The target is UPF0248 protein Ferp_1096 from Archaeoglobales.

Target sequence: MRKYSLRDLINKVIWHPELDRKKLEIRFIDRPEGVSAIRGDEIEEVGHKFVFAHVPIPYHRIVEVRYDGKVIWRKGEKVDLSRI

Starting nanobody, numbered sequentially along the chain: DVQLVESGGGLVQPGGSLRLSCAASGRTISTDTMGWFRQAPGKAREFVVAINKYGDTLDAVSLEGRFTISRDNAKNTVYLQINSLRPEDTAVYYCASRRTKGGRITSGRDLYDYWGQGTLVTVSS

This is the structural model for those sequences.
């Protein structure tokens, strides 16, 4: 039985030919404070430990992922690739 | 000089609605991330809602979607629609802008570059 990571979810949206990375949104705890959001077309690299979008965003700071306005993952949930 | 000027504040009854405006001068804000914050007496300035150049928005979860930001780039202006007003919404409301290369939206007040002087909203009890 295969488990999927948040990296797998983000990579699916970015590279899948029928999905639009401009519809991906990542919300994360930012520094020095607050929550920030980026759109998937801001992502330059999906690394093993972080997403790079001008600065590194570690996966442990990501709290929510949305596609086309719909939440597809929240921190604490299993990643479910069938939802996109 | 960059100036952000809020207007539209005033006294309103609970359950009412209000539309605030923020007119910018000295800079075209069409590519900025624009945000609204508020500060009640004796409290820290808190995030309300923001919008990026693409029209994507980020709002404070605690405000339950009662606050809607919009922008009119032709008028170099952003708006805040406040619905279902409560006495707890009494505060000075501030417009802020963040110069950014990308479309990152943030609730972090220290990341905003320019601030208005604020407009007072008073909700009667």
């Amino acid at each position: 039985m295969r488990k999927y990571s948040l990296r797998d979810l983000i990579n699916k949206v970015i590279w899948h030919p029928e999905l639009d990375r401009k519809k991906l949104e990542i919300r994360f705890i930012d520094r020095p404070e607050g929550v920030s959001a980026i759109r998937g077309d801001e992502i330059e690299e999906v690394g093993h430990k972080f997403v790079f979008a001008h600065v590194p965003i570690p996966y442990h700071r990501i709290v929510e992922v949305r596609y086309d306005g719909k939440v597809i993952w929240r921190k604490g949930e299993k990643v479910d690739l069938s939802r996109i | 000089d960059v100036q952000l000027v809020e207007s539209g504040g005033g006294l309103v009854q609970p359950g009412g609605s209000l539309r605030l405006s923020c007119a910018a001068s000295g800079r075209t804000i069409s590519t900025d991330t624009m945000g609204w914050f508020r500060q009640a007496p004796g409290k820290a300035r808190e995030f309300v809602v923001a919008i990026n150049k693409y029209g994507d928005t980020l709002d404070a979860v605690s405000l339950e979607g009662r606050f809607t930001i919009s922008r009119d780039n032709a008028k170099n202006t952003v708006y805040l629609q406040i619905n279902s007003l409560r006495p707890e919404d009494t505060a000075v409301y501030y417009c802020a802008s963040r110069r950014t290369k990308g479309g990152r939206i943030t609730s972090g007040r220290d990341l905003y570059d320019y601030w208005g002087q604020g407009t007072l909203v008073t909700v009667s009890s």

All structures and outcomes here are computed predictions, and none is an experimental measurement.

## Mutant 1

Swapping G to Q at binder position 108, in CDR3, makes predicted affinity fall relative to the starting design, the first reference. G108 only grazes target E33 and G34, and the mutant cannot be placed reliably on the target. This spot may need glycine's small size or flexibility.

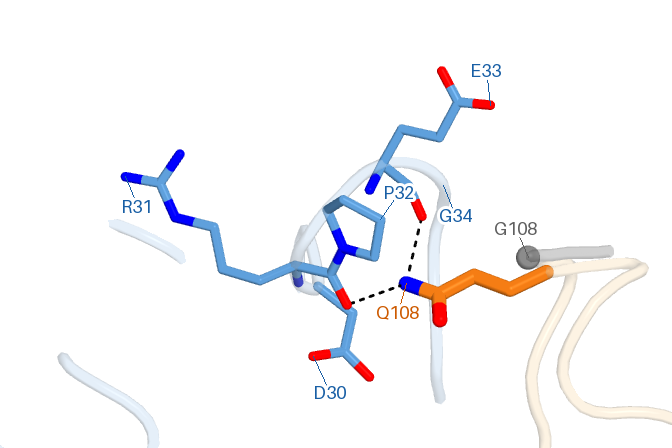
G to Q at position 108 near target E33 and G34, with the old side chain gray, the new one orange and target residues blue. Here and below, any dashes link polar atoms that lie close in one sampled model; the discussion ignores those that don't recur across predictions.

## Mutant 2

With D to E at position 56, in CDR2, predicted affinity falls. D56 makes only marginal contact with target R39, and the longer acid yields no trustworthy complex. The contacts do not explain why.

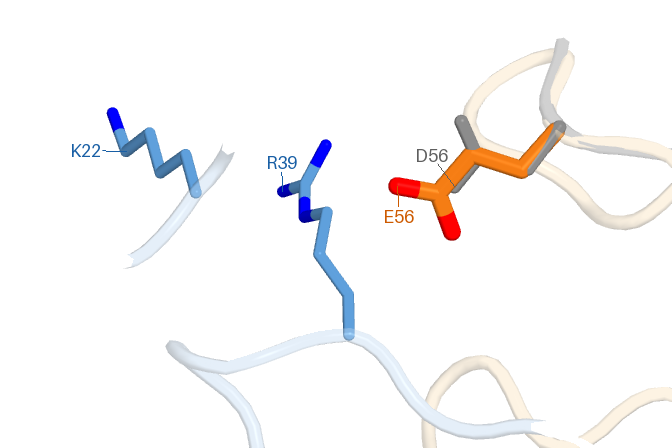
D to E at position 56, with target K22 and R39.

## Mutant 3

This mutant combines Y to E at position 54 (CDR2) with G to Y at 103 and R to N at 109 (CDR3). Predicted affinity falls. In the reference, Y54 rests against target R39, the G103 backbone hydrogen-bonds to target E42, and R109 forms a salt bridge with target E33. The mutant's placement is uncertain, and no single swap can be blamed.

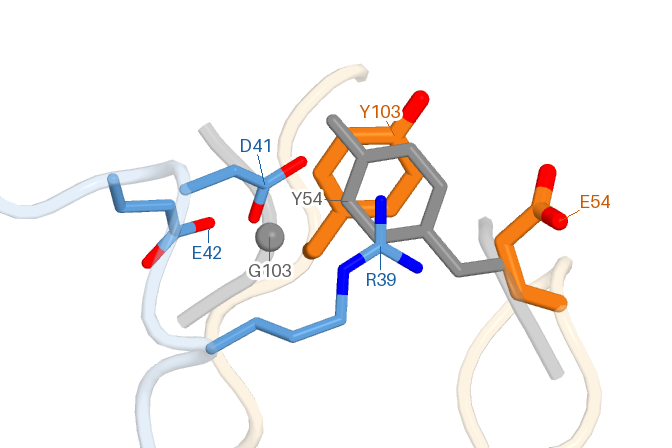
G to Y at position 103 and Y to E at 54, with target R39, D41 and E42.

## Mutant 4

Predicted affinity falls with T to I at position 106, in CDR3. T106 hydrogen-bonds to target S36, whereas the mutant has no dependable binding mode. Isoleucine keeps the branched shape but lacks the hydroxyl, which probably matters here.

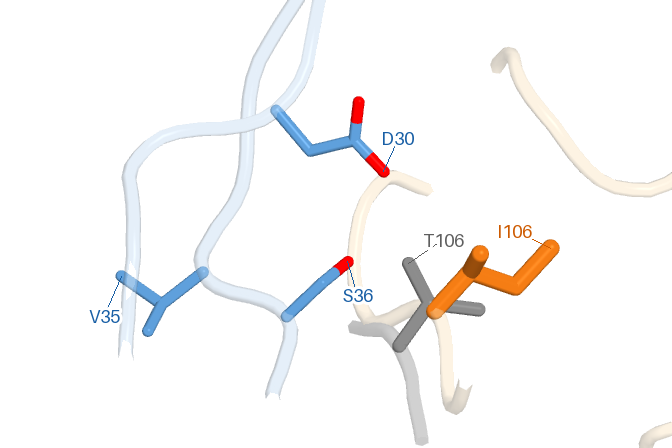
T to I at position 106, with target D30, V35 and S36.

## Mutant 5

After S to Q at position 107, in CDR3, predicted affinity falls. S107 pairs backbone to backbone with target V35, and its hydroxyl also bonds to that backbone. The mutant does not dock convincingly, perhaps because glutamine is too long for so close an approach.

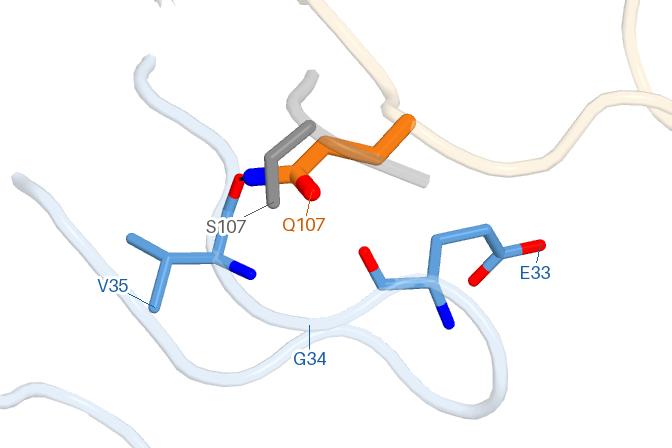
S to Q at position 107, with target E33, G34 and V35.

## Mutant 6

Y to E at position 54 joins I to F at 105 and S to Y at 107, both in CDR3, and predicted affinity falls. The reference has Y54 against target R39, and main-chain hydrogen bonds from I105 to target A37 and from S107 to target V35. No reliable complex emerges. Losing the serine could suffice, though the swaps are not separated.

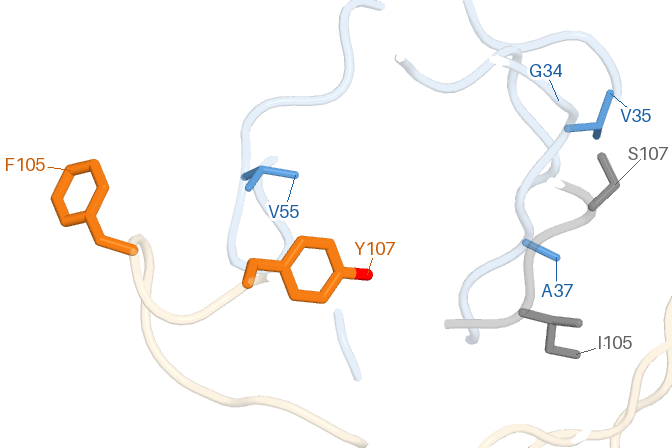
S to Y at position 107 and I to F at 105, laid onto the reference pose, with target G34, V35, A37 and V55.

## Mutant 7

The swaps are T to A at position 33 (CDR1), R to M at 104 and D to F at 110 (CDR3). Predicted affinity rises sharply, and this mutant becomes the reference.

Binder position 33 has no stable target contact before or after. M104 gives up arginine's salt bridge with target D30 but still lies against target F28, S36 and I38, a largely nonpolar patch suited to methionine. D110 sat near the like charge of target E33, whereas F110 rests on target P32 and E33. Binder T106 also settles against target S36, while binder L111 leaves target P32. Trading repulsion for surface contact at 110 plausibly helps, but the gain belongs to the set.

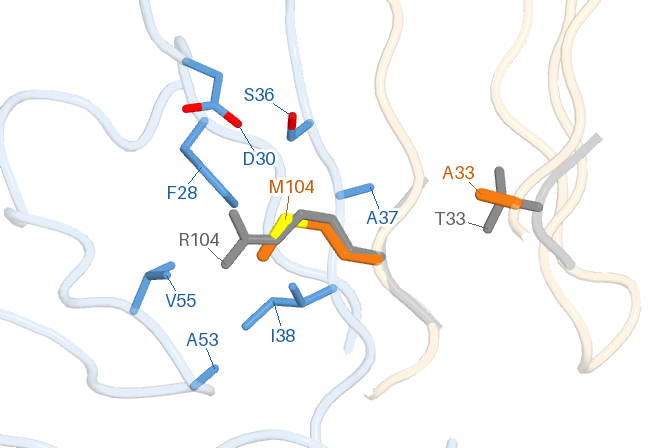
R to M at position 104 and T to A at 33, with target F28, D30, S36 and I38.

## Mutant 8

R to Y at position 109 makes predicted affinity fall steeply. The salt bridge with target E33 gives way to a glancing contact, suggesting that the positive charge is important.

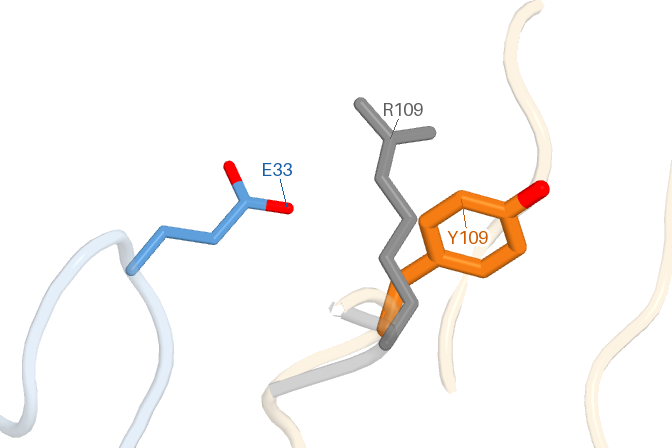
R to Y at position 109, with target E33.

## Mutant 9

With T to S at position 106, S to V at 107 and R to T at 109, predicted affinity falls a long way. The old side chains bond to target S36, V35 and E33, respectively, and the mutant's position is unresolved. Serine keeps a hydroxyl at 106, but the hydroxyl at 107 and the charge at 109 vanish, and their effects cannot be told apart.

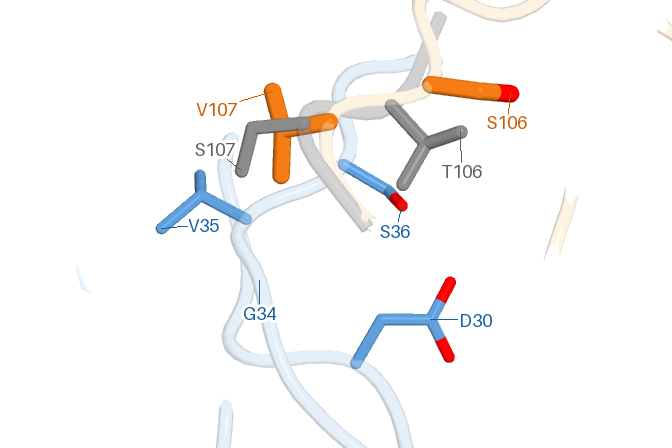
S to V at position 107 and T to S at 106, laid onto the reference pose, with target G34, V35 and S36.

## Mutant 10

CDR3 takes G to H at position 103, I to M at 105 and L to W at 111. Predicted affinity falls markedly. In the reference, the backbones of G103 and I105 bond to target E42 and A37, and L111 leans on target D30. The mutant has no credible pose. Added bulk may crowd the loop, but the cause is not isolated.

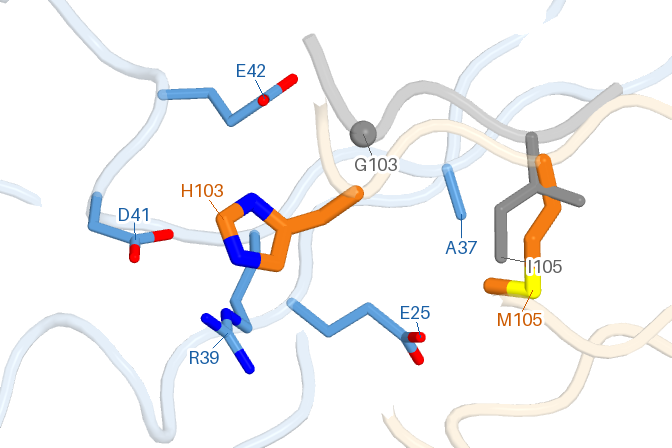
G to H at position 103 and I to M at 105, with target E25, A37, R39 and E42.

## Mutant 11

A large fall in predicted affinity follows R to N at position 109. Asparagine hydrogen-bonds to target E33 through both side chain and backbone, yet these neutral bonds apparently cannot replace the salt bridge.

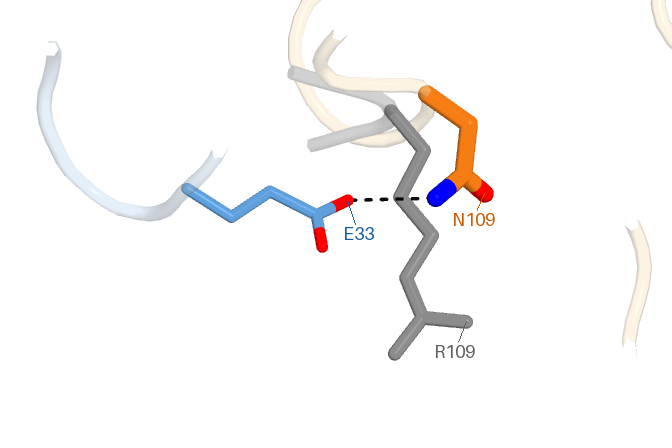
R to N at position 109, with target E33.

## Mutant 12

For G to A at position 108, predicted affinity falls. Glycine brushes target E33, G34 and V35, while alanine brushes only E33 and G34, and binder F110 loses its contact with target E33. As with glutamine, a side chain here seems to disturb the loop.

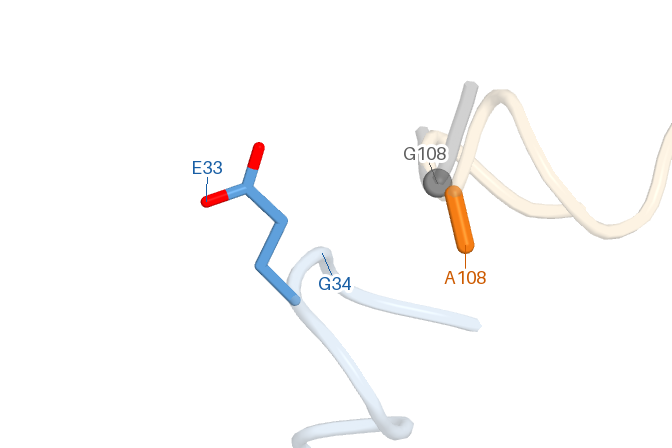
G to A at position 108, with target E33 and G34.

## Mutant 13

When the swap is G to N at position 103, predicted affinity falls. N103 keeps the backbone bond to target E42, adds hydrogen bonds to target D41 and the R39 backbone, and lies against R39 and E42. These richer contacts do not account for the result. The loop may need a conformation that glycine adopts more easily.

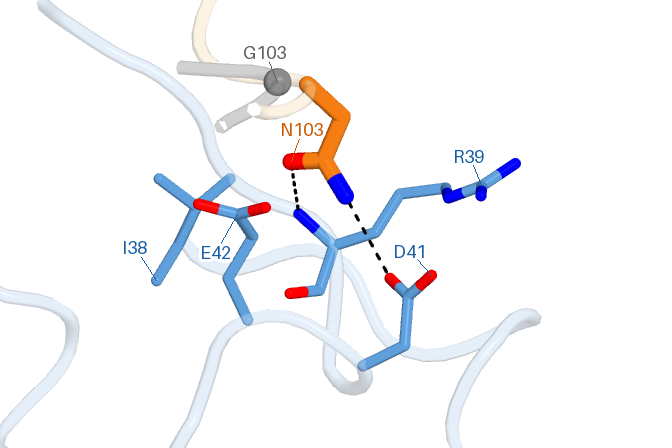
G to N at position 103, with target R39, D41 and E42.

## Mutant 14

Predicted affinity falls heavily with G to D at position 102, in CDR3. G102 lightly touches target E42 and H54, and the mutant cannot be positioned with confidence. Repulsion between the new acid and E42 is a plausible cause.

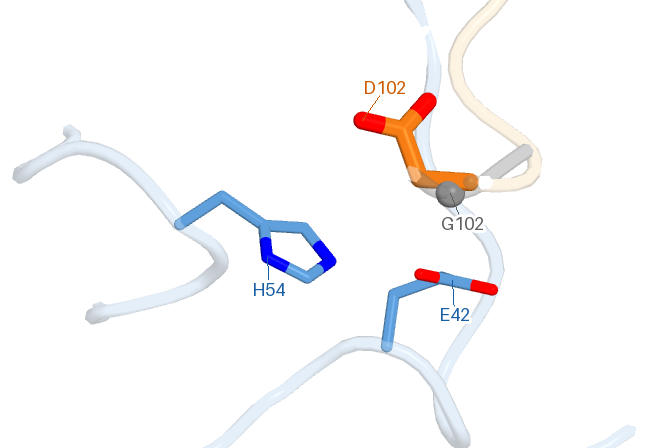
G to D at position 102, with target E42 and H54.

## Mutant 15

Together, M to R at position 104, R to L at 109 and L to R at 111 make predicted affinity fall. R104 keeps the contacts with target F28, S36 and I38 and regains its salt bridge with target D30. R111 also bridges to D30, which leucine simply leaned on, and bonds to the target R31 backbone. However, L109 holds target E33 only through its own backbone, and binder F110 leaves target P32. The new charge pairs apparently do not offset these losses.

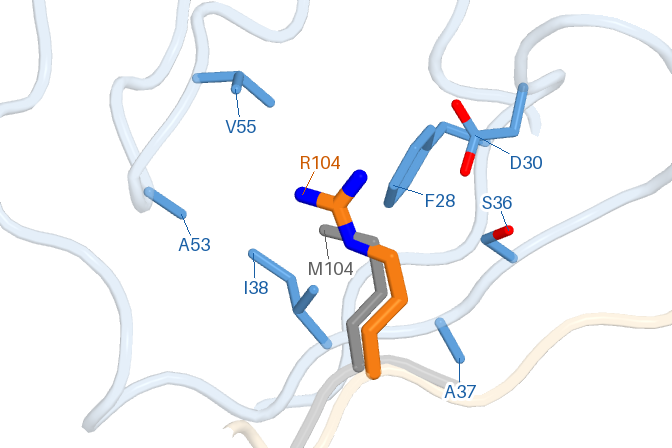
M to R at position 104, with target F28, D30, S36 and I38.

## Mutant 16

With I to Y at position 105, predicted affinity rises strongly, giving a new reference. Y105 preserves the main-chain bond to target A37, lays its ring against target E25 and A37, and hydrogen-bonds to E25. Its reach and hydroxyl probably explain the gain, which comes even though binder D56 now sits near the like charge of E25.

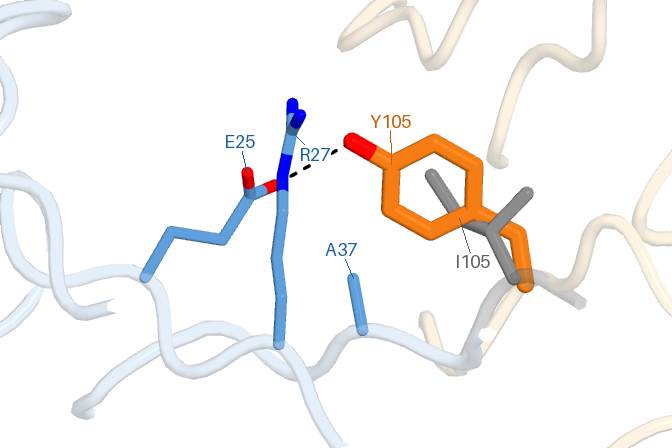
I to Y at position 105, with target E25, R27 and A37.

## Mutant 17

S to H at position 107 brings a steep fall in predicted affinity. Serine's bonds to the target V35 backbone give way to an ill-defined complex. Every replacement tried here is larger than serine, consistent with a tight site.

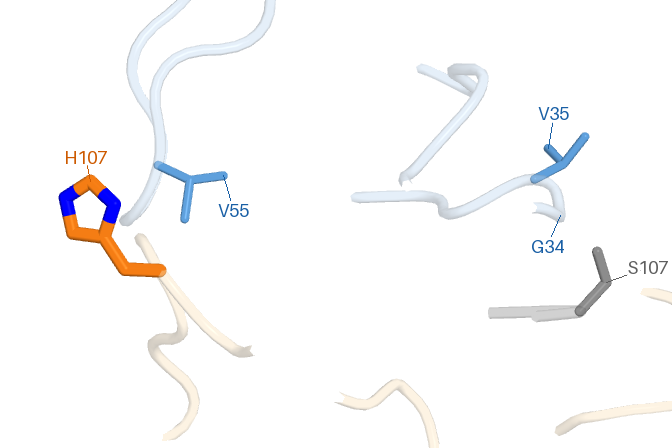
S to H at position 107, laid onto the reference pose, with target G34, V35 and V55.

## Mutant 18

After G to S at position 102, predicted affinity rises, and the swap is kept. Where glycine only skims target E42 and H54, serine sits against H54. A small neutral side chain seems to add contact without aspartate's charge penalty.

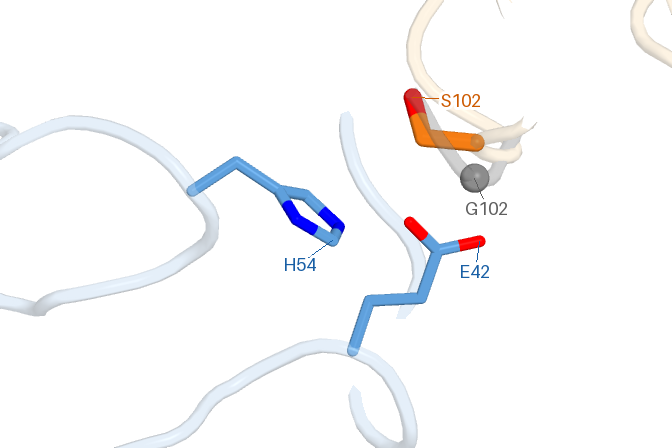
G to S at position 102, with target E42 and H54.

## The final design

Mutant 18 is the best overall, with a confidently modelled interface and predicted affinity far above the start. It carries T to A at position 33, G to S at 102, R to M at 104, I to Y at 105 and D to F at 110.

Final sequence: DVQLVESGGGLVQPGGSLRLSCAASGRTISTDAMGWFRQAPGKAREFVVAINKYGDTLDAVSLEGRFTISRDNAKNTVYLQINSLRPEDTAVYYCASRRTKSGMYTSGRFLYDYWGQGTLVTVSS

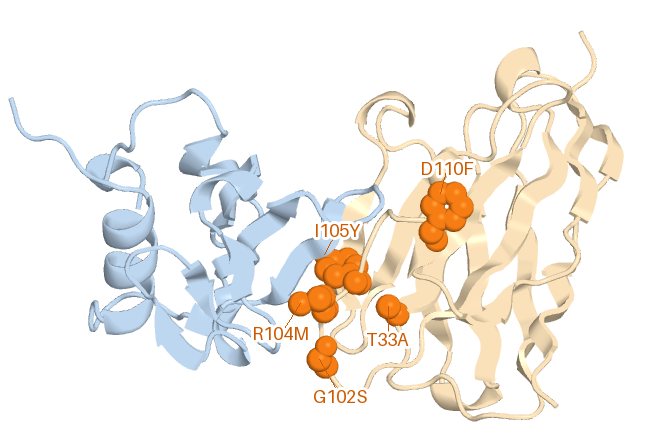
The final complex, with the target pale blue, the binder pale orange and side chains that differ from the start as orange spheres.

The predictions favor a CDR3 whose backbone pairs with the target strand at V35 and A37. Along it, they favor tyrosine at binder position 105 to reach target E25, threonine at 106 for target S36, serine at 107 for the target V35 backbone, and arginine at 109 for target E33. Small, neutral serine suits position 102 beside target H54. Nonpolar M104 against target F28 and I38, and F110 against target P32 and E33, are supported only as part of a combined change. In CDR2, Y54 contacts target R39 and E42, while T57 and L58 engage target R27.

The predictions disfavor replacing glycine at binder position 103 or 108, enlarging S107, lengthening D56, removing the hydroxyl at 106 or the charge at 109, and placing an acid at 102. Extra hydrogen bonds or salt bridges do not by themselves ensure higher predicted affinity.